# Side-chain replacements in a nanobody against a YCII-related protein

The binder covers a helix and a neighboring loop of a YCII-related domain-containing protein from Mucorineae. It is a 118-residue nanobody, and both chains are numbered sequentially, without an antibody numbering scheme.

Target: MLNKLISCSGFRQVTRRCFTTNGLVLDKKQFVVVVKDYEDSECLQRRLEIREKHLSKAHDAKDNGTLLAGGAILDDHASGKMKGSVLLVSAGSPEEVETMIKSDPYYKAKVWESWRIHPIKLAIGF

Starting binder: EVQLVESGGGLVQPGGSLRLSCTASGMISRIYMMGWYRQAPGNQRELAATIISDGRTIYADSVKGRFTISRDKNTVYLQMNSLKPEDTAVYYCHLLSQSSRGLAVDYWGQGTQVTVSS

The two are predicted to dock like this:
């Protein structure tokens, strides 16, 4: 009988050899993400209104190792106006990073407008 | 180490006024913003008003024109006028400040109850 099988067994290989085990540890890569907020006058209000949900998700990501560090980008230190975000993330690919960004409360609430993702290698850590 | 102490809550009739105050004490360095969030029963905590380090004020749409936030050093005030039953909530003082390690850290007061009821 034909069954849908996934197998990597060493003693008896069934027809599932066409699949790799996605549970294997993949090398994690590191990225810096620079995010720009929308520039309309209500964006800062939207940001502050959703900020607790964003921080809750960010803390969860920090605890599971996906987020290494994060913070707000400011106009300048005197004004302290938030206008974007910077994230240091650990992910398998830039596509995973983009999925993470688009699932964020800031993206869904129209706070985050655009971003750049740069591959990095941290030489000095936290 | 940093503590926020709120005062000024209470019971008031619709159309009435209250003034909340909150003082931050302890080792406080750069203040990025200071203000008030509120939480009604069954709801998530939401922004009411905050003032940024440059003096700019941000208000939730539901309170614009009725609430006025101001800050003097480490004390923030919320003047609440024309109060409505919908303003009934626990009001939490909020401080976003730089820690000794340079991180922005959120501090929260224990909350003060505001009840607007006939």
């Amino acid at each position: 009988m034909l069954n849908k099988l996934i197998s990597c067994s060493g003693f008896r290989q069934v027809t599932r050899r066409c699949f790799t085990t996605n549970g294997l540890v993949l090398d994690k890569k590191q990225f810096v993400v620079v995010v720009k907020d929308y520039e309309d006058s209500e964006c800062l209000q939207r940001r502050l209104e959703i900020r607790e949900k964003h921080l809750s998700k960010a803390h969860d990501a920090k605890d599971n190792g996906t987020l290494l560090a994060g913070g707000a980008i400011l106009d300048d230190h005197a004004s302290g106006k938030m206008k974007g975000s910077v994230l240091l993330v650990s992910a398998g690919s830039p596509e995973e990073v983009e999925t993470m960004i688009k699932s964020d409360p800031y993206y869904k609430a129209k706070v985050w407008e655009s971003w750049r993702i740069h591959p990095i290698k941290l030489a000095i850590g936290f | 180490e940093v503590q926020l102490v709120e005062s000024g809550g209470g019971l008031v009739q619709p159309g009435g006024s209250l003034r909340l105050s909150c003082t931050a004490s302890g080792m406080i360095s750069r203040i990025y913003m200071m203000g008030w969030y509120r939480q009604a029963p069954g709801n998530q905590r939401e922004l009411a008003a905050t003032i940024i380090s440059d003096g700019r004020t941000i208000y939730a749409d539901s309170v614009k024109g009725r609430f006025t936030i101001s800050r003097d050093k480490n004390t923030v005030y919320l003047q609440m006028n024309s109060l409505k039953p919908e303003d009934t909530a626990v009001y939490y003082c909020h401080l976003l400040s730089q820690s000794s390690r340079g991180l922005a850290v959120d501090y929260w007061g224990q909350g003060t109850q505001v009840t607007v009821s006939s």

The target helix presents Leu44, Gln45, Leu48, Arg51 and Glu52, and the loop runs from His77 to Met82. All structures and effects are computed, and none is confirmed by experiment. Each round modifies the best design so far, called the template, and is compared with it.

## 1. Y32D/I58N/Y59F

In the binder, CDR1 Tyr32 grazes target Leu74, CDR2 Ile58 rests on target Leu44, Gln45 and Leu48, and the Tyr59 backbone hydrogen-bonds to that glutamine. In the presence of Y32D/I58N/Y59F, predicted binding appears greatly diminished. No reliable pose emerges. Polar groups may suit the leucines poorly, but the three effects cannot be separated.

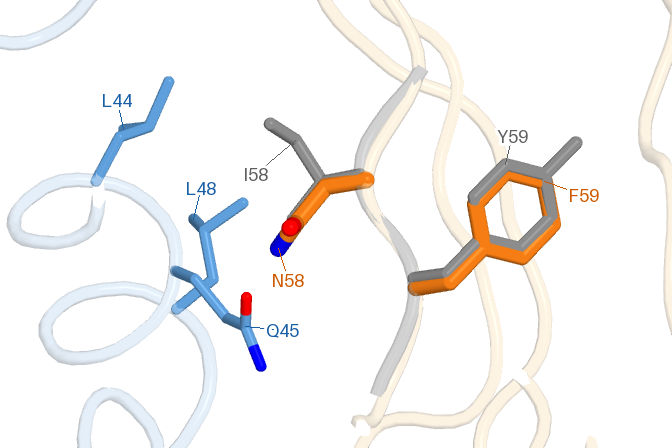
I58N and Y59F are overlaid on the template's pose near target Leu44, Gln45 and Leu48, with old side chains gray, new ones orange and target residues blue. These views use one predicted model apiece and draw its polar contacts as dashes; a bond that most other predictions lack is treated as absent in the text.

## 2. Y59W

Binder Tyr59 reaches target Gln45 through its backbone. Applied alone, Y59W is predicted to be detrimental. That bond survives, but binder Lys64 loses its own bond to the glutamine, and binder Asp61 approaches the like-charged target Glu49. The larger ring may disturb its neighbors.

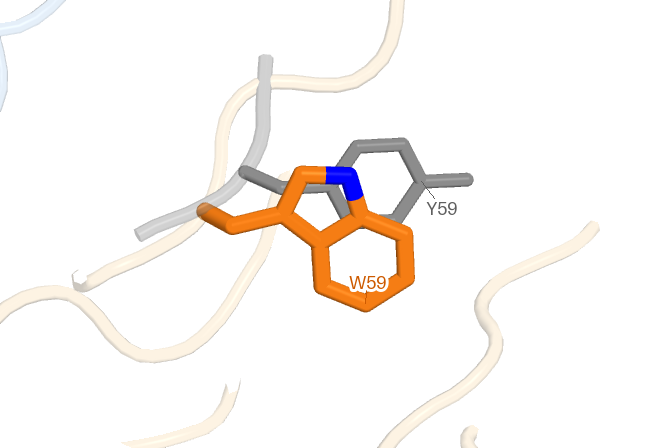
Y59W is shown, with no target residue close enough to draw.

## 3. Y32R

Binder Tyr32 has only marginal contact with target Leu74. The expected effect of Y32R on affinity is strongly detrimental. The complex cannot be placed with confidence, perhaps because a flexible, charged chain substitutes poorly for a ring beside nonpolar residues.

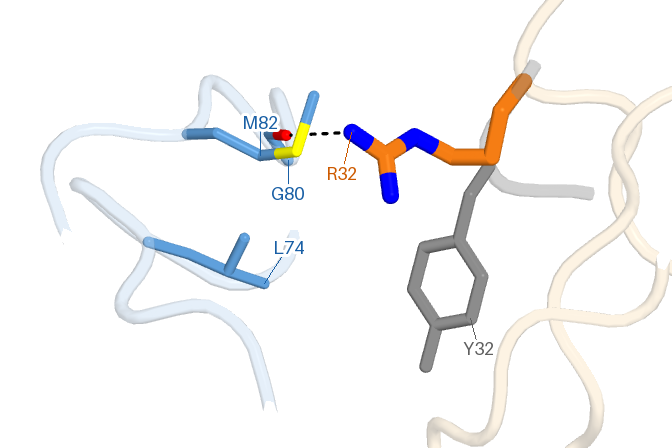
Y32R is shown with target Leu74, Gly80 and Met82.

## 4. S53K

Binder Ser53, in CDR2, hydrogen-bonds to the backbone of target Ala78 and Ser79. With S53K, modelled binding appears enhanced, and the variant becomes the template. The lysine lies along both residues and bonds to the backbone of target His77, so its reach probably lets it cover more of the loop.

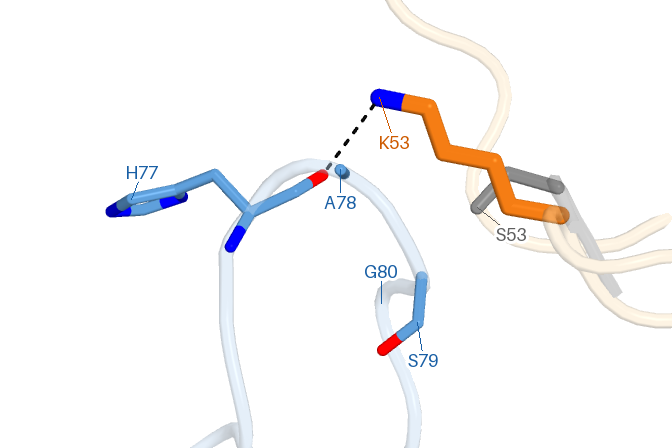
S53K is shown with target His77, Ala78, Ser79 and Gly80.

## 5. I58F

Binder Ile58 sits against target Leu44, Gln45 and Leu48. I58F is predicted to be neutral for binding and is not retained. Phenylalanine covers the same residues, suggesting that either hydrophobic shape serves, although binder Asp61 and Lys64 lose their bonds to the glutamine.

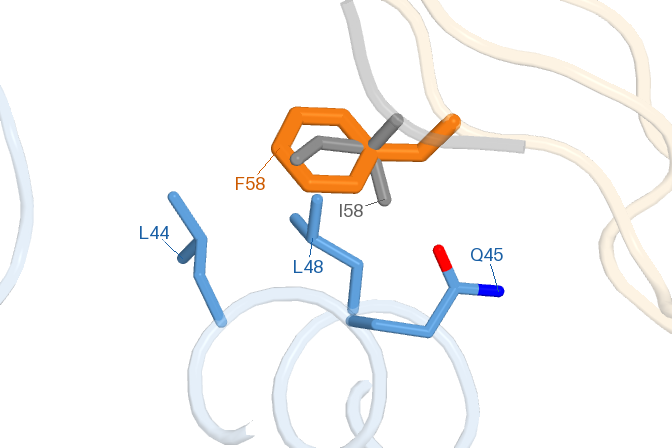
I58F is shown with target Leu44, Gln45 and Leu48.

## 6. D54N

Binder Asp54, in CDR2, touches target Ser79 and shares a backbone hydrogen bond with it. The computed effect of D54N on affinity is a large loss. No dependable pose remains to explain why so conservative a replacement matters.

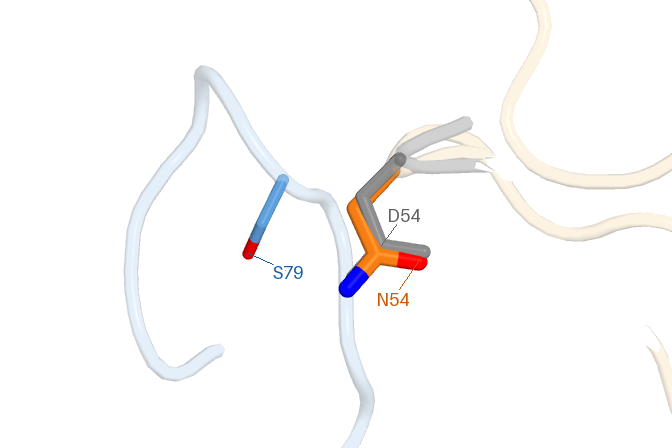
D54N is overlaid on the template's pose beside target Ser79.

## 7. A104M

Binder Ala104, in CDR3, makes no consistent target contact. In the presence of A104M, predicted binding improves, and the replacement joins the template. Methionine reaches target Met82, and this added nonpolar contact plausibly outweighs the loss of the backbone bond from binder Asp54.

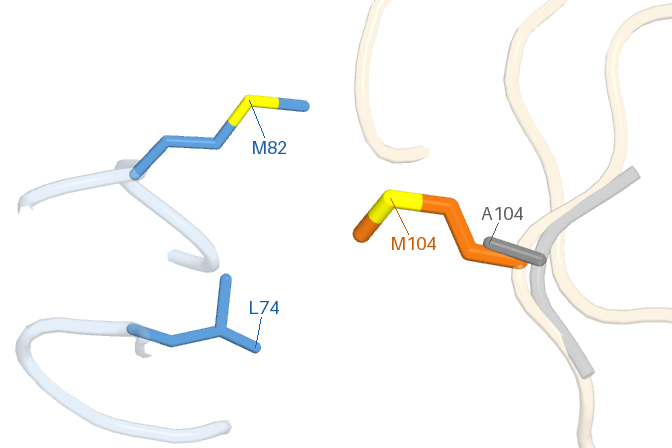
A104M is shown with target Leu74 and Met82.

## 8. L96F

Binder Leu96, also in CDR3, lies against target Arg51. Applied to this binder, L96F is predicted to be highly detrimental. The ring contacts target Met82 instead, while binder Met104 loses its hold there, suggesting that the two compete for space.

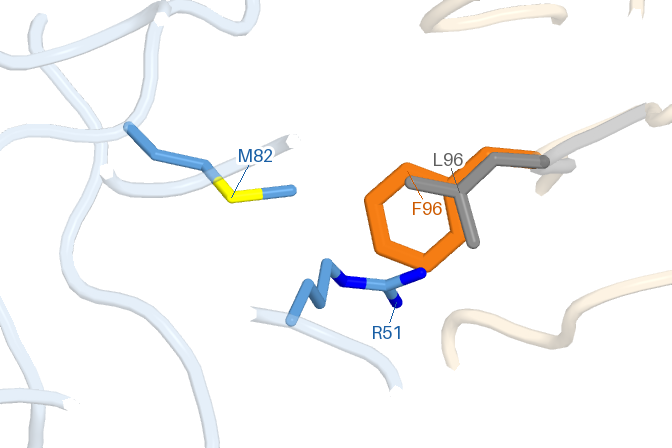
L96F is shown with target Arg51 and Met82.

## 9. Y32T

In the current template, binder Tyr32 rests on target Gly80. The expected effect of Y32T on affinity is sharply negative. Threonine only brushes the glycine and is probably too short to cover the backbone that this residue leaves exposed.

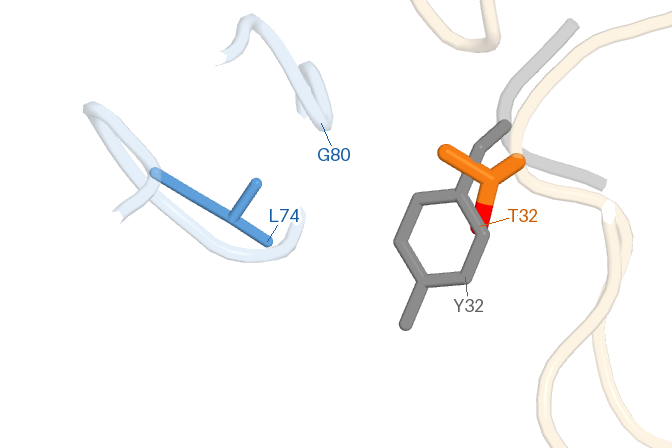
Y32T is shown with target Leu74 and Gly80.

## 10. D106Y

Binder Asp106, in CDR3, forms a salt bridge with target Arg51. With D106Y, modelled binding appears much weaker. No pose is trustworthy, and the likely cause is the exchange of the arginine's charge partner for a bulky neutral ring.

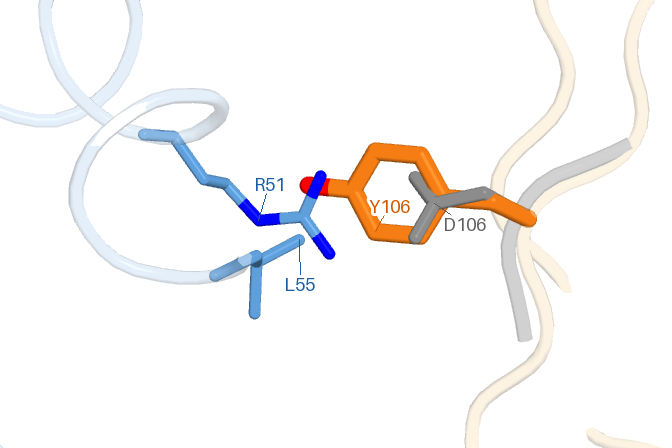
D106Y is overlaid on the template's pose near target Arg51 and Leu55.

## 11. M33I

Binder Met33, in CDR1, contacts target Leu48. M33I is predicted to leave binding about the same, so methionine stays. Isoleucine keeps the contact, consistent with a site that accepts either nonpolar chain.

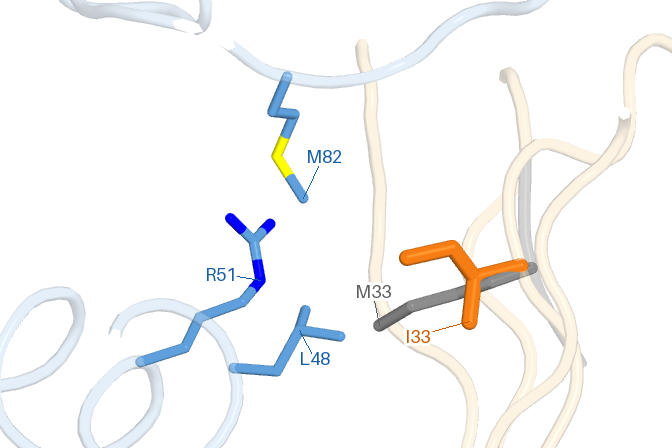
M33I is shown with target Leu48, Arg51 and Met82.

## 12. Y32I

The ring of binder Tyr32 covers target Gly80. For Y32I, the computed effect on affinity is severely detrimental. Isoleucine scarcely reaches the glycine, and binder Lys53 loses target His77 and Ser79. Together with Y32R and Y32T, this suggests that the ring's shape matters more than hydrophobicity alone.

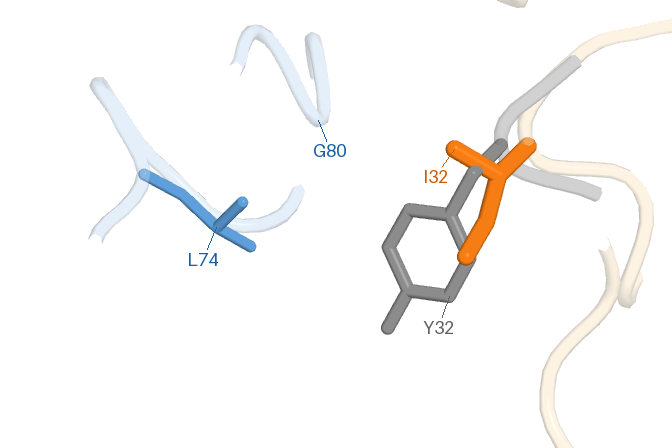
Y32I is shown with target Leu74 and Gly80.

## 13. R30K

Binder Arg30, in CDR1, skims target His77. In the presence of R30K, predicted binding appears unaffected, and the template stands. The new lysine bonds to the histidine's backbone while binder Lys53 loses that bond, so the changes may cancel.

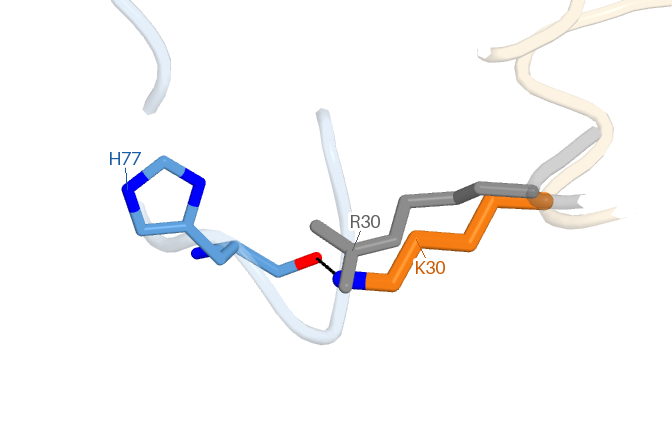
R30K is shown with target His77.

## 14. R30F

Binder Arg30 still has just a glancing contact with target His77. R30F is predicted to be beneficial and is carried forward. Phenylalanine settles on target Gly80, although binder Lys53 loses target His77 and Ala78. A flat ring may fit this backbone surface better than either basic chain.

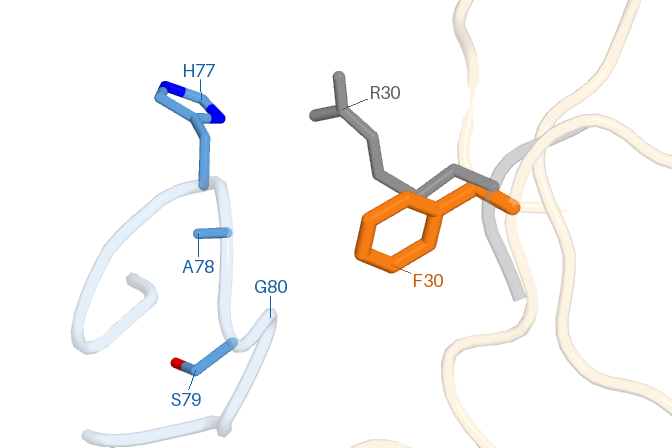
R30F is shown with target His77, Ala78, Ser79 and Gly80.

## 15. D54T

Binder Asp54 now lacks a persistent target contact. Little effect on affinity is expected from D54T, which is not adopted. Threonine touches target Ser79 while contacts elsewhere are both gained and lost. A negative charge therefore seems dispensable here.

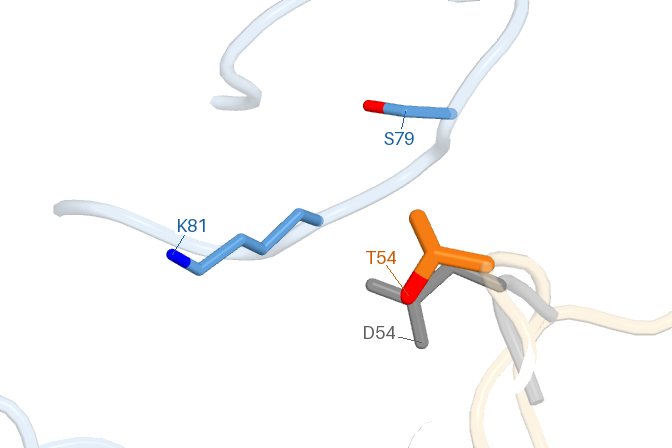
D54T is shown with target Ser79 and Lys81.

## 16. D54N

Binder Asp54, without a stable target partner in this template, is again replaced by asparagine. With D54N, modelled binding appears greatly reduced. Asparagine only grazes target Ser79. The contacts do not explain the loss, nor does charge alone, since threonine is tolerated.

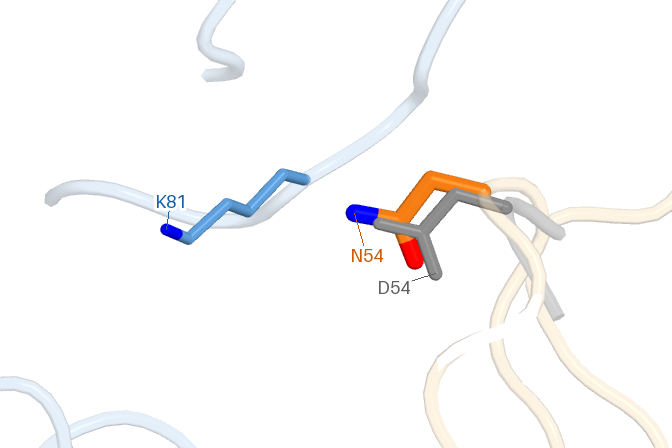
D54N is shown with target Lys81.

## 17. T50S/R56E/V105T

In the binder's CDR2, Thr50 brushes target Leu48 and Arg56 sits near the like-charged target Lys81, while CDR3 Val105 has no regular contact. Applied together, T50S/R56E/V105T is predicted to be beneficial and yields a new template.

Binder Glu56 forms a salt bridge with target Lys81, and the other two positions remain marginal or out of contact. Binder Ile52 also meets that lysine, and framework Gln44 bonds to target Lys53. Turning repulsion into attraction is a plausible reason, but no variant isolates any of the three replacements.

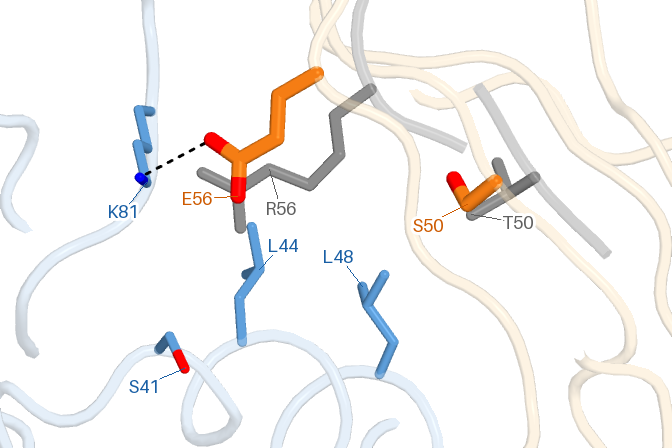
R56E and T50S are shown with target Ser41, Leu44, Leu48 and Lys81.

## 18. I58Y/M104Y/D106W

Binder Ile58 covers target Leu44, Gln45 and Leu48, binder Met104 contacts target Ala72 and Met82, and binder Asp106 pairs with target Arg51. The expected effect of I58Y/M104Y/D106W on affinity is a steep decline. No credible pose is found. Losing the salt bridge would fit round 10, although crowding by any of the rings could contribute.

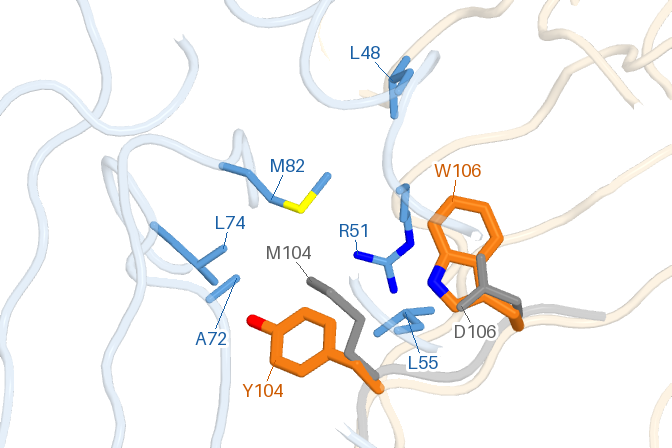
M104Y and D106W are overlaid on the template's pose near target Leu48, Arg51, Leu55, Ala72, Leu74 and Met82.

## Final design and the target's preferences

The best design is the round 17 template, carrying R30F/T50S/S53K/R56E/A104M/V105T. Its interface is modelled with confidence, and its predicted binding is far better than that of the starting nanobody.

Final binder: EVQLVESGGGLVQPGGSLRLSCTASGMISFIYMMGWYRQAPGNQRELAASIIKDGETIYADSVKGRFTISRDKNTVYLQMNSLKPEDTAVYYCHLLSQSSRGLMTDYWGQGTQVTVSS

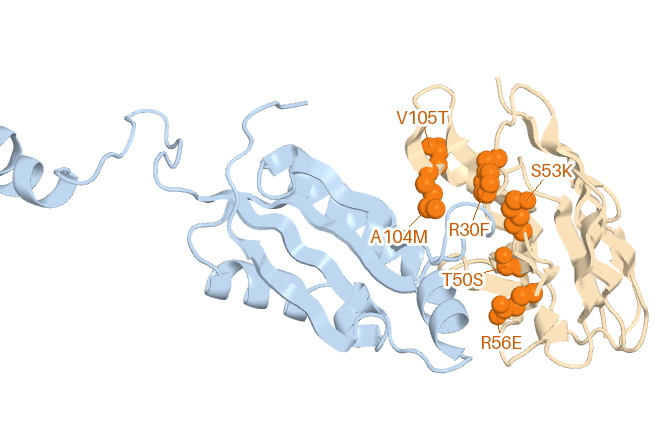
The final complex is shown with the target pale blue, the binder pale orange and side chains that differ from the start as orange spheres.

Along the target helix, the predictions favor nonpolar side chains over Leu44 and Leu48, with charged partners farther along. The binder supplies isoleucine or phenylalanine at 58, methionine or isoleucine at 33, and Leu96 and Asp106 against target Arg51. Binder Arg45 and Trp108 meet target Glu52 but are never varied, while binder Tyr59, Asp61 and Lys64 hydrogen-bond to target Gln45.

At the target loop, they favor binder Tyr32 over Gly80, a lysine at 53 along Ala78 and Ser79, and a methionine at 104 reaching Met82. Phenylalanine is preferred at binder position 30, although its contact is not evident in the final model. Glutamate at 56 complements target Lys81, with support only from a combined replacement.

The predictions disfavor non-aromatic replacements of binder Tyr32, asparagine at 54, larger rings at 59 or 96, and giving up the aspartate at 106 that pairs with target Arg51.